Researcher: The target is an endonuclease NucS C-terminal domain-containing protein from Actinomycetes.

Target sequence: MKDGVEAHLQALLAEHVQLLGEGYTLIRREYMTAIGPVDLLCRDERGGCVAVEIKRRGEIDGVEQLTRYLELLNRDSVLAPVKGVFAAQQIKPQARTLATDRGIRCLTLDYDKMRGMDNDEYRLF

Starting nanobody sequence: EVQLVESGGGVVQPGRSLRLSCAASGFTFRYYLMHWVRQAPGKGLEWIGNINPFGTRDYNPSLKSLVTISRDDSTNTLYLQMNSLRAEDTAIYYCARSQLLSWDNYFDYWGKGTLVTVSS

Co-folded model of the target and the binder:
């Protein structure tokens, strides 16, 4: 079960998928696979699929989990090819190395800064 | 039209500090990874560092103690603070942008640059 910060990071990134790249759109939060839901499934600017796994602490186990999601998602001819993004507030060096070796892009998140991005909603008028 | 316009260059004495600015327009500045790059006379491009939309900074290790990158998303402005300038810091300084998840690590737009000359 996601804690409150992790759940809020997922919601914030889902609301601001353009942070991943101009032209990105969200397919679904909690996209279900045979082994559980991946946090976000998006389309990049070229229409390709990107799966995002979000953690507070980015450890080897999280990268292994995303790897298994990607294996399953890439079996779906409608979605494939699916690229992976491993997003966390802190990414351990060993996890970063593992992700890089597998072509998974790492993204370091800052919860306080991302909470401030909802300040676009402060455009009160 | 995407525009990046550097300013703040000029002649400065060794040991002094200088702050460069990069004014951005034509895109949603807060969503982009912003970079500083320099080119000394007769040399190749040297990456100085970047700052992502979340405020996380990454620097060329050889320059880390001498520079600070910041951004002001309310004014669409990127800054480079340089301290203890040396003659070897003489260069044209460029700002550039990239998407946060640039799988090819390309800068898609660059400024024209601003010349910094460190001279007695």
């Amino acid at each position: 079960m996601k804690d409150g910060v992790e759940a809020h990071l997922q919601a914030l990134l889902a609301e601001h998928v353009q942070l991943l790249g101009e032209g990105y759109t969200l397919i679904r939060r909690e996209y279900m696979t045979a082994i559980g839901p991946v946090d976000l499934l998006c389309r990049d600017e070229r229409g390709g699929c990107v799966a995002v796994e979000i953690k507070r602490r980015g450890e080897i186990d999280g990268v292994e989990q995303l790897t298994r999601y990607l294996e399953l998602l890439n079996r779906d001819s409608v979605l494939a090819p699916v690229k992976g993004v491993f997003a966390a507030q802190q990414i351990k060096p060993q996890a970063r190395t593992l992700a890089t070796d597998r072509g998974i892009r790492c993204l370091t998140l800052d919860y306080d800064k991302m909470r401030g991005m909802d300040n676009d909603e402060y455009r009160l008028f | 039209e995407v525009q990046l316009v550097e300013s703040g260059g000029g002649v400065v004495q060794p040991g002094r500090s200088l702050r460069l600015s990069c004014a951005a327009s034509g895109f949603t500045f807060r969503y982009y990874l912003m970079h500083w790059v320099r080119q000394a006379p007769g040399k190749g491009l040297e990456w100085i560092g970047n700052i992502n939309p979340f405020g996380t900074r990454d620097y060329n290790p050889s320059l880390k103690s001498l520079v600070t990158i910041s951004r002001d998303d309310s004014t669409n402005t990127l800054y480079l603070q340089m301290n203890s300038l040396r003659a070897e810091d003489t260069a044209i300084y460029y700002c550039a942008r990239s998407q946060l998840l640039s799988w090819d690590n390309y800068f898609d737009y660059w400024g024209k640059g601003t010349l910094v000359t460190v001279s007695s």

Modeller: Every structure and binding outcome here is a computed prediction, and none comes from an experiment.

Researcher: Numbering sequentially along each chain, the first candidate carries binder mutations Y32R in CDR1 and L101I in CDR3. Y32 hydrogen-bonds to target E22, while L101 rests against target L20, V85 and R105, pairing its backbone with that of L20. What happens?

Modeller: It ranks higher and becomes the parent sequence. I101 keeps the leucine's contacts, binder R32 and R97 both gain salt bridges to target E22, and binder W103 reaches target V50. Positive charge beside the glutamate plausibly helps, though neither mutation is isolated.

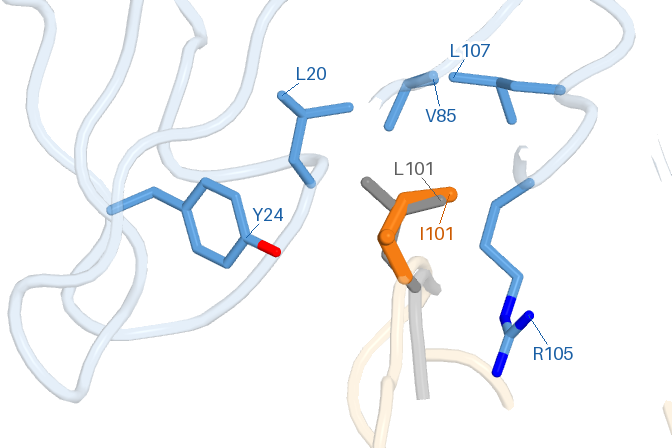
L101I beside target L20, V85 and R105, with the old side chain gray, the new one orange and target residues blue. Each close-up shows one of several predicted models, with close polar atoms joined by dashes; the text goes by what most predictions agree on, which may be fewer bonds.

Researcher: What about P53A with I101V? P53, in CDR2, touches target L19, and I101 lies against target L20, V85 and R105.

Modeller: Predicted binding is far weaker, so the parent sequence stays. No reliable pose emerges to explain why, but losing proline's rigidity or some hydrophobic bulk could be responsible.

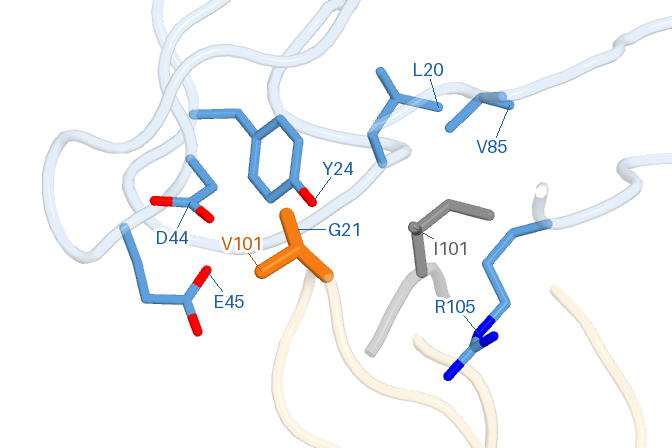
I101V laid onto the parent sequence's pose, near target L20, V85 and R105.

Researcher: And F54L with S102D? F54, in CDR2, contacts target L19, L109, D110, K113 and M114. The backbone of S102, in CDR3, hydrogen-bonds to target R105.

Modeller: This candidate ranks far lower and cannot be placed confidently on the target. Removing a ring with such broad contacts may be costly, but the pair alone cannot assign blame.

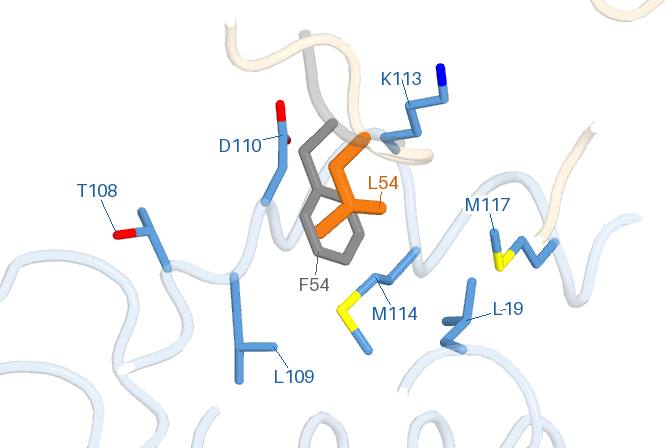
F54L among target L19, L109, K113 and M114.

Researcher: N52D changes a CDR2 residue that only grazes target T108. How does it fare?

Modeller: It outperforms the parent sequence in silico and replaces it. D52 has no stable target contact. Binder R32 trades its salt bridge for a hydrogen bond to the backbone of target Q18 and packing against G21. These contacts don't clearly explain the gain.

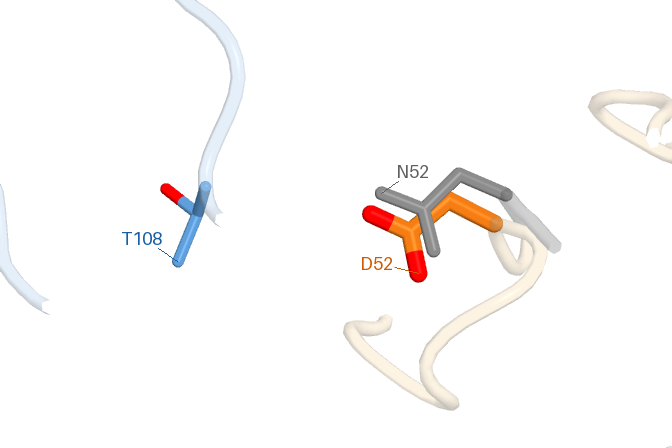
N52D beside target T108.

Researcher: Next come R32Y and F54Q. R32 meets target Q18 and G21, and F54 covers target L19, L109, D110, K113, M114 and M117.

Modeller: The pair ranks far lower, without a trustworthy pose. A polar glutamine probably suits that leucine- and methionine-rich patch poorly, although restoring the tyrosine may also contribute.

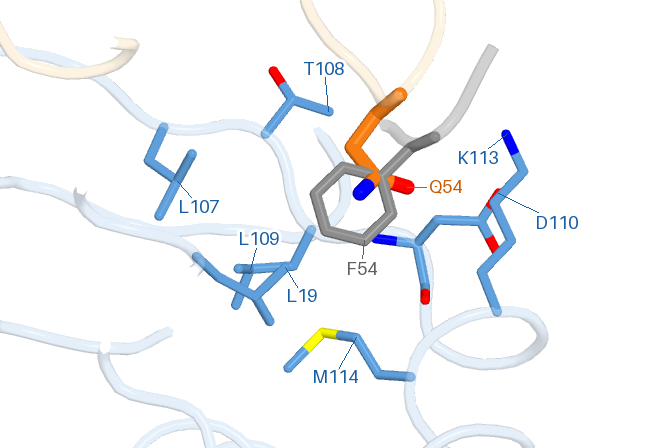
F54Q among target L19, L107, L109 and M114.

Researcher: Consider Y31S, R32Q and W103A. In CDR1, Y31 hydrogen-bonds to target H16 and touches Q18, L19 and M117, while R32 meets target Q18 and G21. In CDR3, W103 hydrogen-bonds to target Y24 and lies against V50, K83, V85 and R105.

Modeller: Together they underperform badly in silico, leaving the binding arrangement uncertain. Removing two large aromatics likely strips away much of the buried surface, but the individual costs are unknown.

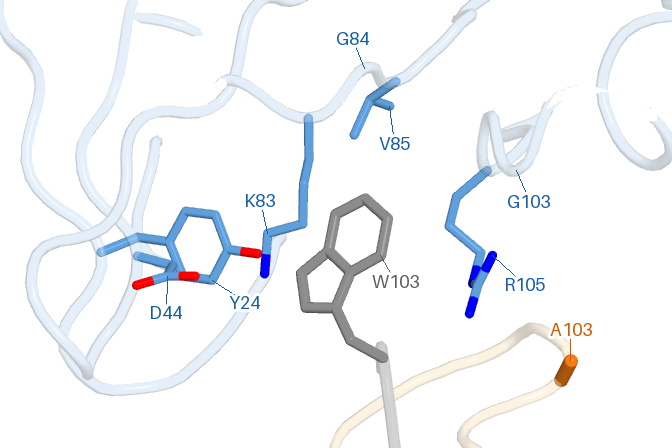
W103A laid onto the parent sequence's pose, near target Y24, K83, V85 and R105.

Researcher: What of R30I with F54L? R30, in CDR1, just brushes target M117 and R123, and F54 covers the target patch around L19, L109 and M114.

Modeller: Predicted binding is weaker. I30 skims target Y122, and L54 retains only target L109, K113 and M114. Binder Y31 switches its hydrogen bond from target H16 to Q18 and loses M117, while binder R32 returns to target E22. Thinner coverage of the patch is a plausible cause.

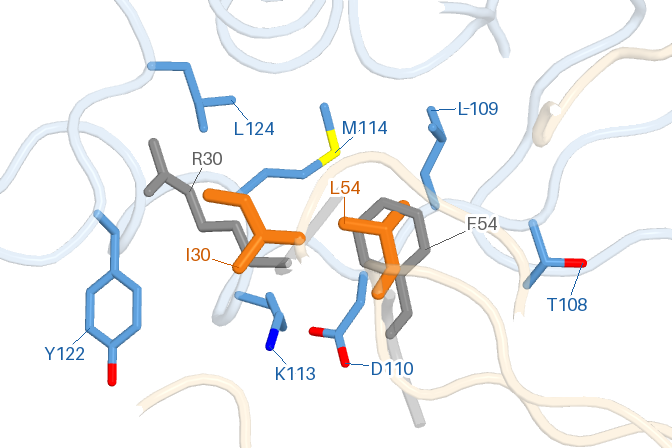
F54L and R30I with target L109, K113, M114 and Y122.

Researcher: Another candidate combines R30N, R97K and I101A. R30 grazes target M117 and R123, R97 in CDR3 forms a salt bridge with target E22, and I101 contacts target L20, V85 and R105.

Modeller: It falls far down the ranking, with no dependable pose. Lysine keeps the charge but not arginine's geometry, and alanine offers little packing, so either might matter.

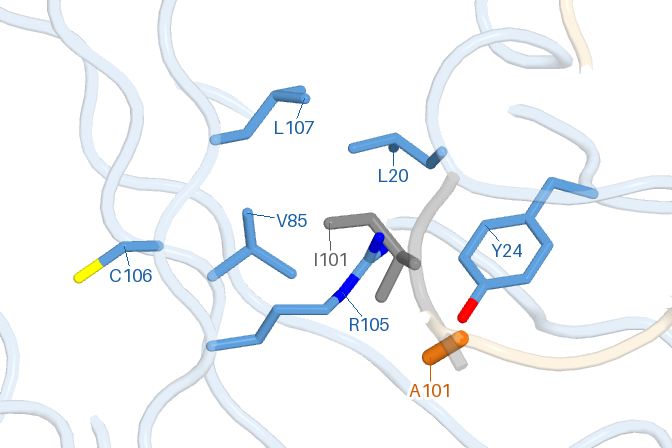
I101A near target L20, V85, R105 and L107.

Researcher: How does F54L do alone, replacing the ring that spans target L19, L109, D110, K113, M114 and M117?

Modeller: It ranks lower. L54 reaches just target L109 and M114. Binder Y31 loses target H16 and M117, and binder R32 moves from target Q18 to E22. This isolates a cost for leucine and suggests that the patch needs phenylalanine's breadth as well as its hydrophobicity.

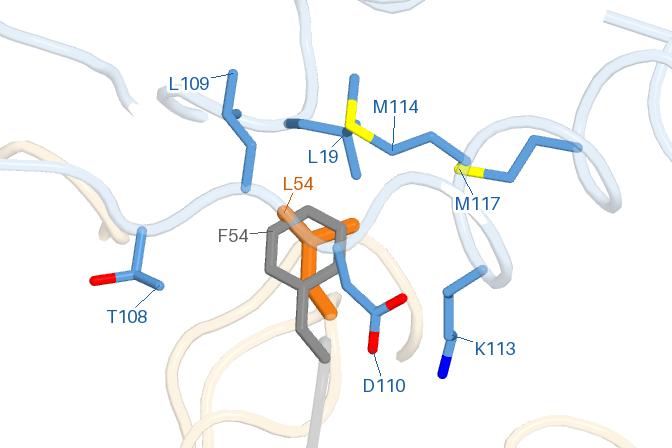
F54L with target L19, L109, M114 and M117.

Researcher: And F54Y, which adds a hydroxyl to the ring on that same patch?

Modeller: Predicted binding is much weaker, and the complex has no well-defined arrangement. The hydroxyl may crowd the site or become buried without a hydrogen-bond partner. An aromatic ring alone seems insufficient.

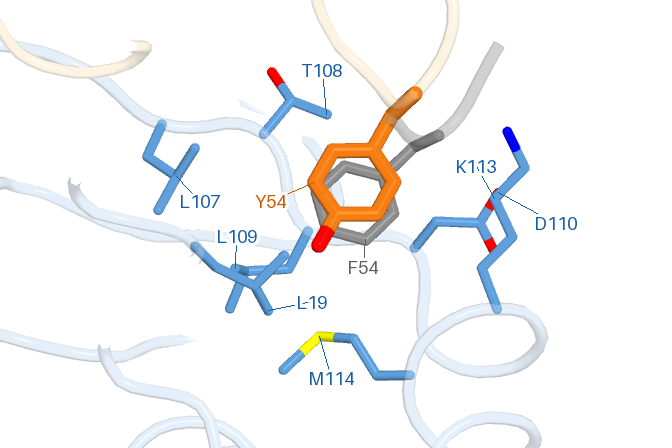
F54Y among target L19, L107, L109 and M114.

Researcher: Take R30I, T56N and S102D together. R30 brushes target M117 and R123, T56 in CDR2 has no lasting contact, and the S102 backbone hydrogen-bonds to target R105.

Modeller: This candidate ranks higher, and all three mutations enter the parent sequence. N56 rests on target T108 and hydrogen-bonds to its backbone. I30 only grazes target L19 and M117, as D102 does target R105. Binder R32 leaves target Q18 and G21 for a salt bridge with E22, and binder D73, in the framework, pairs with target K113. Binder D104 approaches the like-charged target E45. The asparagine's new hydrogen bond could explain the gain, but its share cannot be separated.

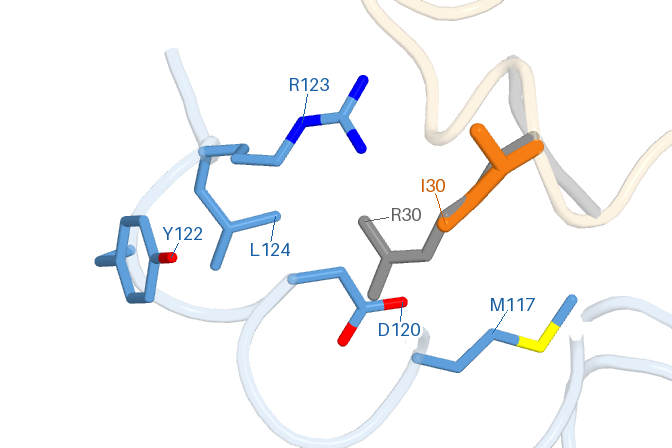
R30I near target M117, Y122 and R123.

Researcher: What does F54L do in this background, where F54 still spans target L19, L109, D110, K113, M114 and M117?

Modeller: It underperforms by a wide margin in silico. L54 loses target L19, D110 and M117, and binder Y31 loses its hydrogen bond to target H16. Binder D104 moves away from target E45, but any relief of repulsion apparently fails to offset the lost packing.

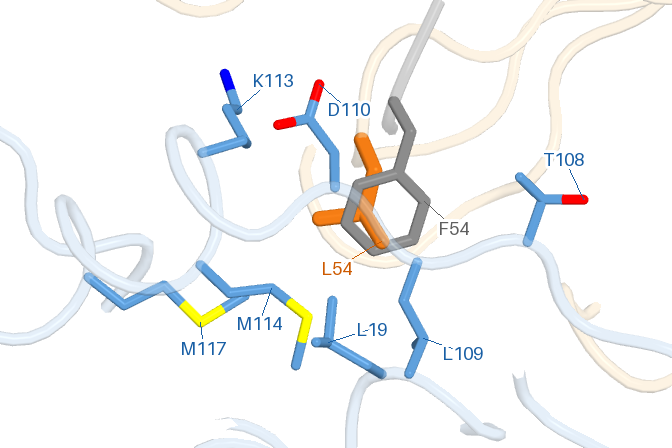
F54L beside target L19, D110, K113 and M117.

Researcher: How about P53S, F54D and L100S? P53 touches target L19, F54 covers its usual patch, and L100 in CDR3 contacts target L19 and L107.

Modeller: The trio ranks far lower and yields no credible pose. Three nonpolar neighbours of target L19 become polar or charged at once, which probably undermines hydrophobic burial.

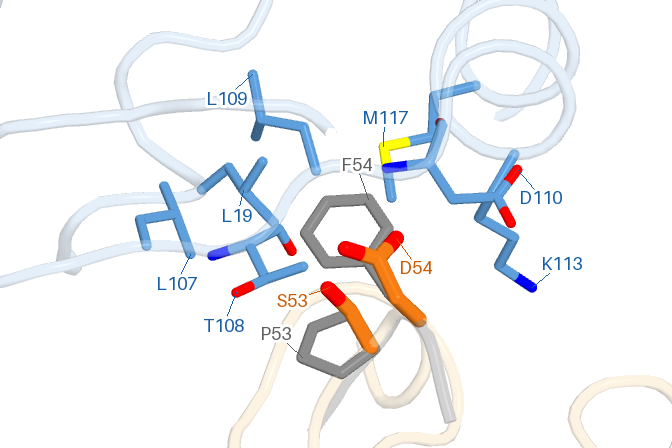
F54D and P53S laid onto the parent sequence's pose, near target L19, L107 and L109.

Researcher: Then F27Y, F54P and W103Y? F27 in CDR1 has no consistent contact, and F54 sits around target L19, L109 and M114. W103 lies against target V50, K83, V85 and R105, with hydrogen bonds to Y24 and R105.

Modeller: Predicted binding weakens sharply, and the placement is unreliable. Proline removes the aromatic ring and constrains the backbone, while tyrosine covers less surface than tryptophan. Either could contribute.

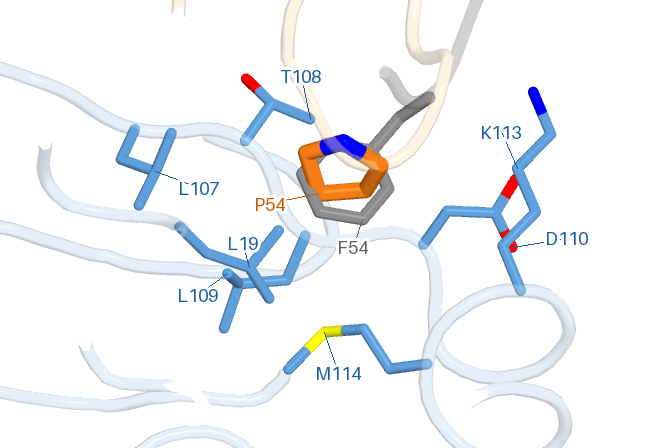
F54P among target L19, L109 and M114.

Researcher: I30A shortens a side chain that lightly brushes target L19 and M117. What follows?

Modeller: The ranking is essentially unchanged, and the parent sequence keeps I30. A30 still skims target M117, suggesting that bulk here matters little in this pose.

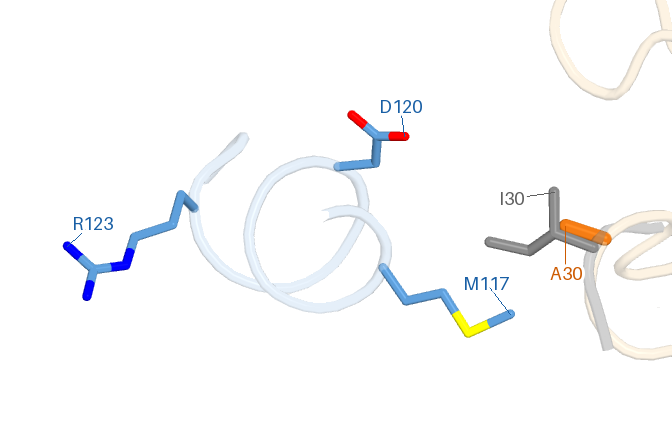
I30A near target M117, D120 and R123.

Researcher: And R97Y, at the CDR3 arginine that forms a salt bridge with target E22?

Modeller: That mutation alone ranks far lower, with no convincing pose. Tyrosine cannot supply the charge pairing, a likely cause, though it might also disturb the base of the loop.

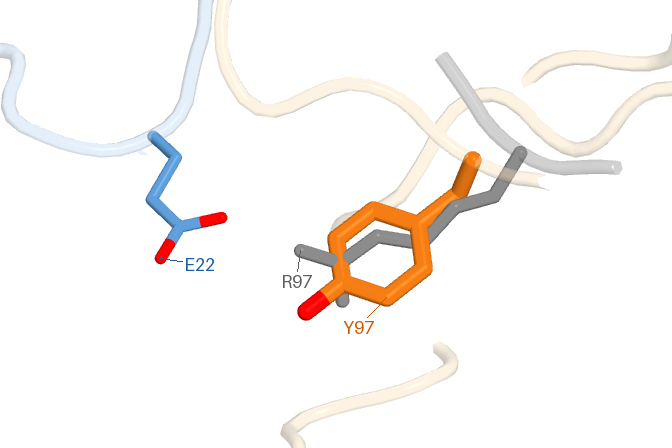
R97Y beside target E22.

Researcher: What about N105Y, at a binder CDR3 position with no persistent target contact?

Modeller: Predicted binding is stronger, and the mutation joins the parent sequence. Binder Y105 hydrogen-bonds to target R105, and the pose shifts. Binder I30 settles against target M117, binder L100 against target R105, and binder D102 forms a salt bridge with target K83. Binder F54 loses target K113, and binder Q99 loses target G21 and E22. Tyrosine's longer reach may help directly or through this rearrangement.

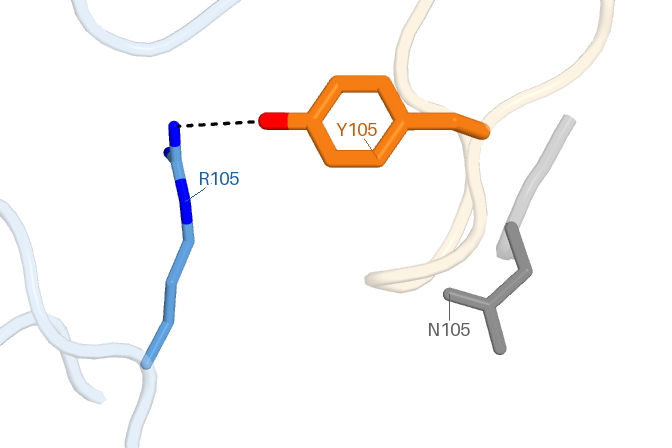
Binder mutation N105Y beside target R105.

Researcher: How do F54M, I101M and Y105H fare? F54 now contacts target L19, L107, L109, D110 and M114, I101 only grazes target E45 and R46, and Y105 hydrogen-bonds to target R105.

Modeller: They underperform in silico. M54 keeps the ring's contacts except target L107, and M101 meets target L20, V85 and L107, pairing its backbone with L20. Binder Q99 and L100 recover earlier contacts. However, H105 scarcely reaches target R105, binder L100 leaves it, binder D102 loses target K83, and binder W103 loses a hydrogen bond to the backbone of target G103. Those losses may outweigh the gains, with no single mutation isolated.

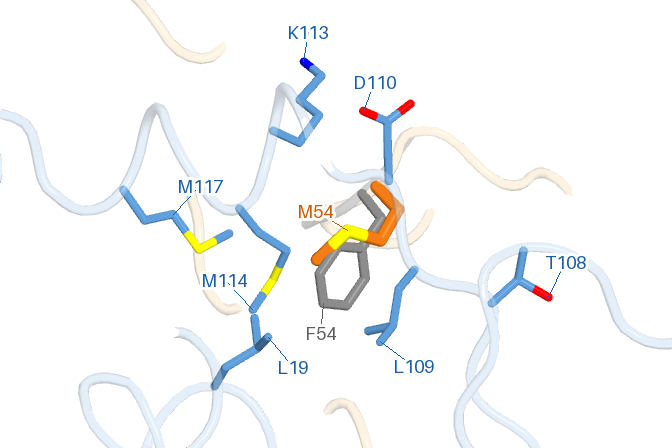
F54M among target L19, L109, D110 and M114.

Researcher: Which design ranks highest overall?

Modeller: The one carrying R30I, Y32R, N52D, T56N, L101I, S102D and N105Y. It ranks far above the start and has a confidently predicted interface.

Its sequence: EVQLVESGGGVVQPGRSLRLSCAASGFTFIYRLMHWVRQAPGKGLEWIGNIDPFGNRDYNPSLKSLVTISRDDSTNTLYLQMNSLRAEDTAIYYCARSQLIDWDYYFDYWGKGTLVTVSS

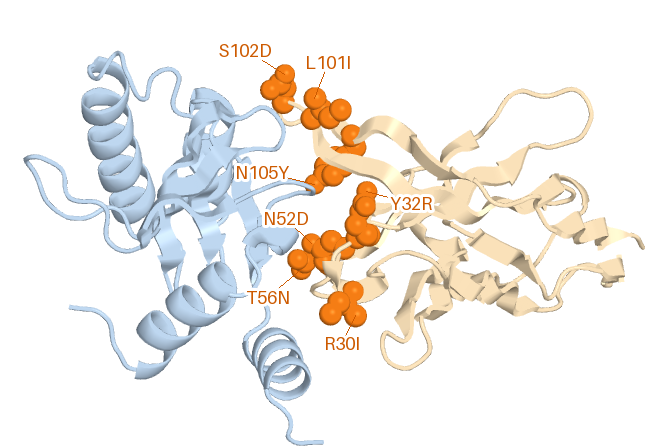
The whole final complex, with the target pale blue, the binder pale orange and side chains that differ from the start as orange spheres.

Researcher: What does this target want from a binder?

Modeller: The predictions favor phenylalanine at binder position 54, covering target L19, L107, L109 and M114, with binder Y31 and P53 also meeting that L19. They favor a second packing site where binder W103 lies against target K83, V85 and R105, with nonpolar binder L100 nearby, although those two, like Y31 and P53, change only in combinations.

Around these sites, they favor matched polar partners: binder arginines at 32 and 97 near target E22, binder aspartates at 73 and 102 facing target K113 and K83, and hydrogen bonds from binder N56 and Y105 to target T108 and R105. Binder D52 helps for unclear reasons, and position 30 tolerates alanine in the earlier pose.

The clearest things to avoid in the binder are leucine or tyrosine at 54 and tyrosine at 97, each of which weakens predicted binding alone. Combinations that shrink the hydrophobic side chains at 53, 100, 101 or 103, or make them polar, also rank far lower.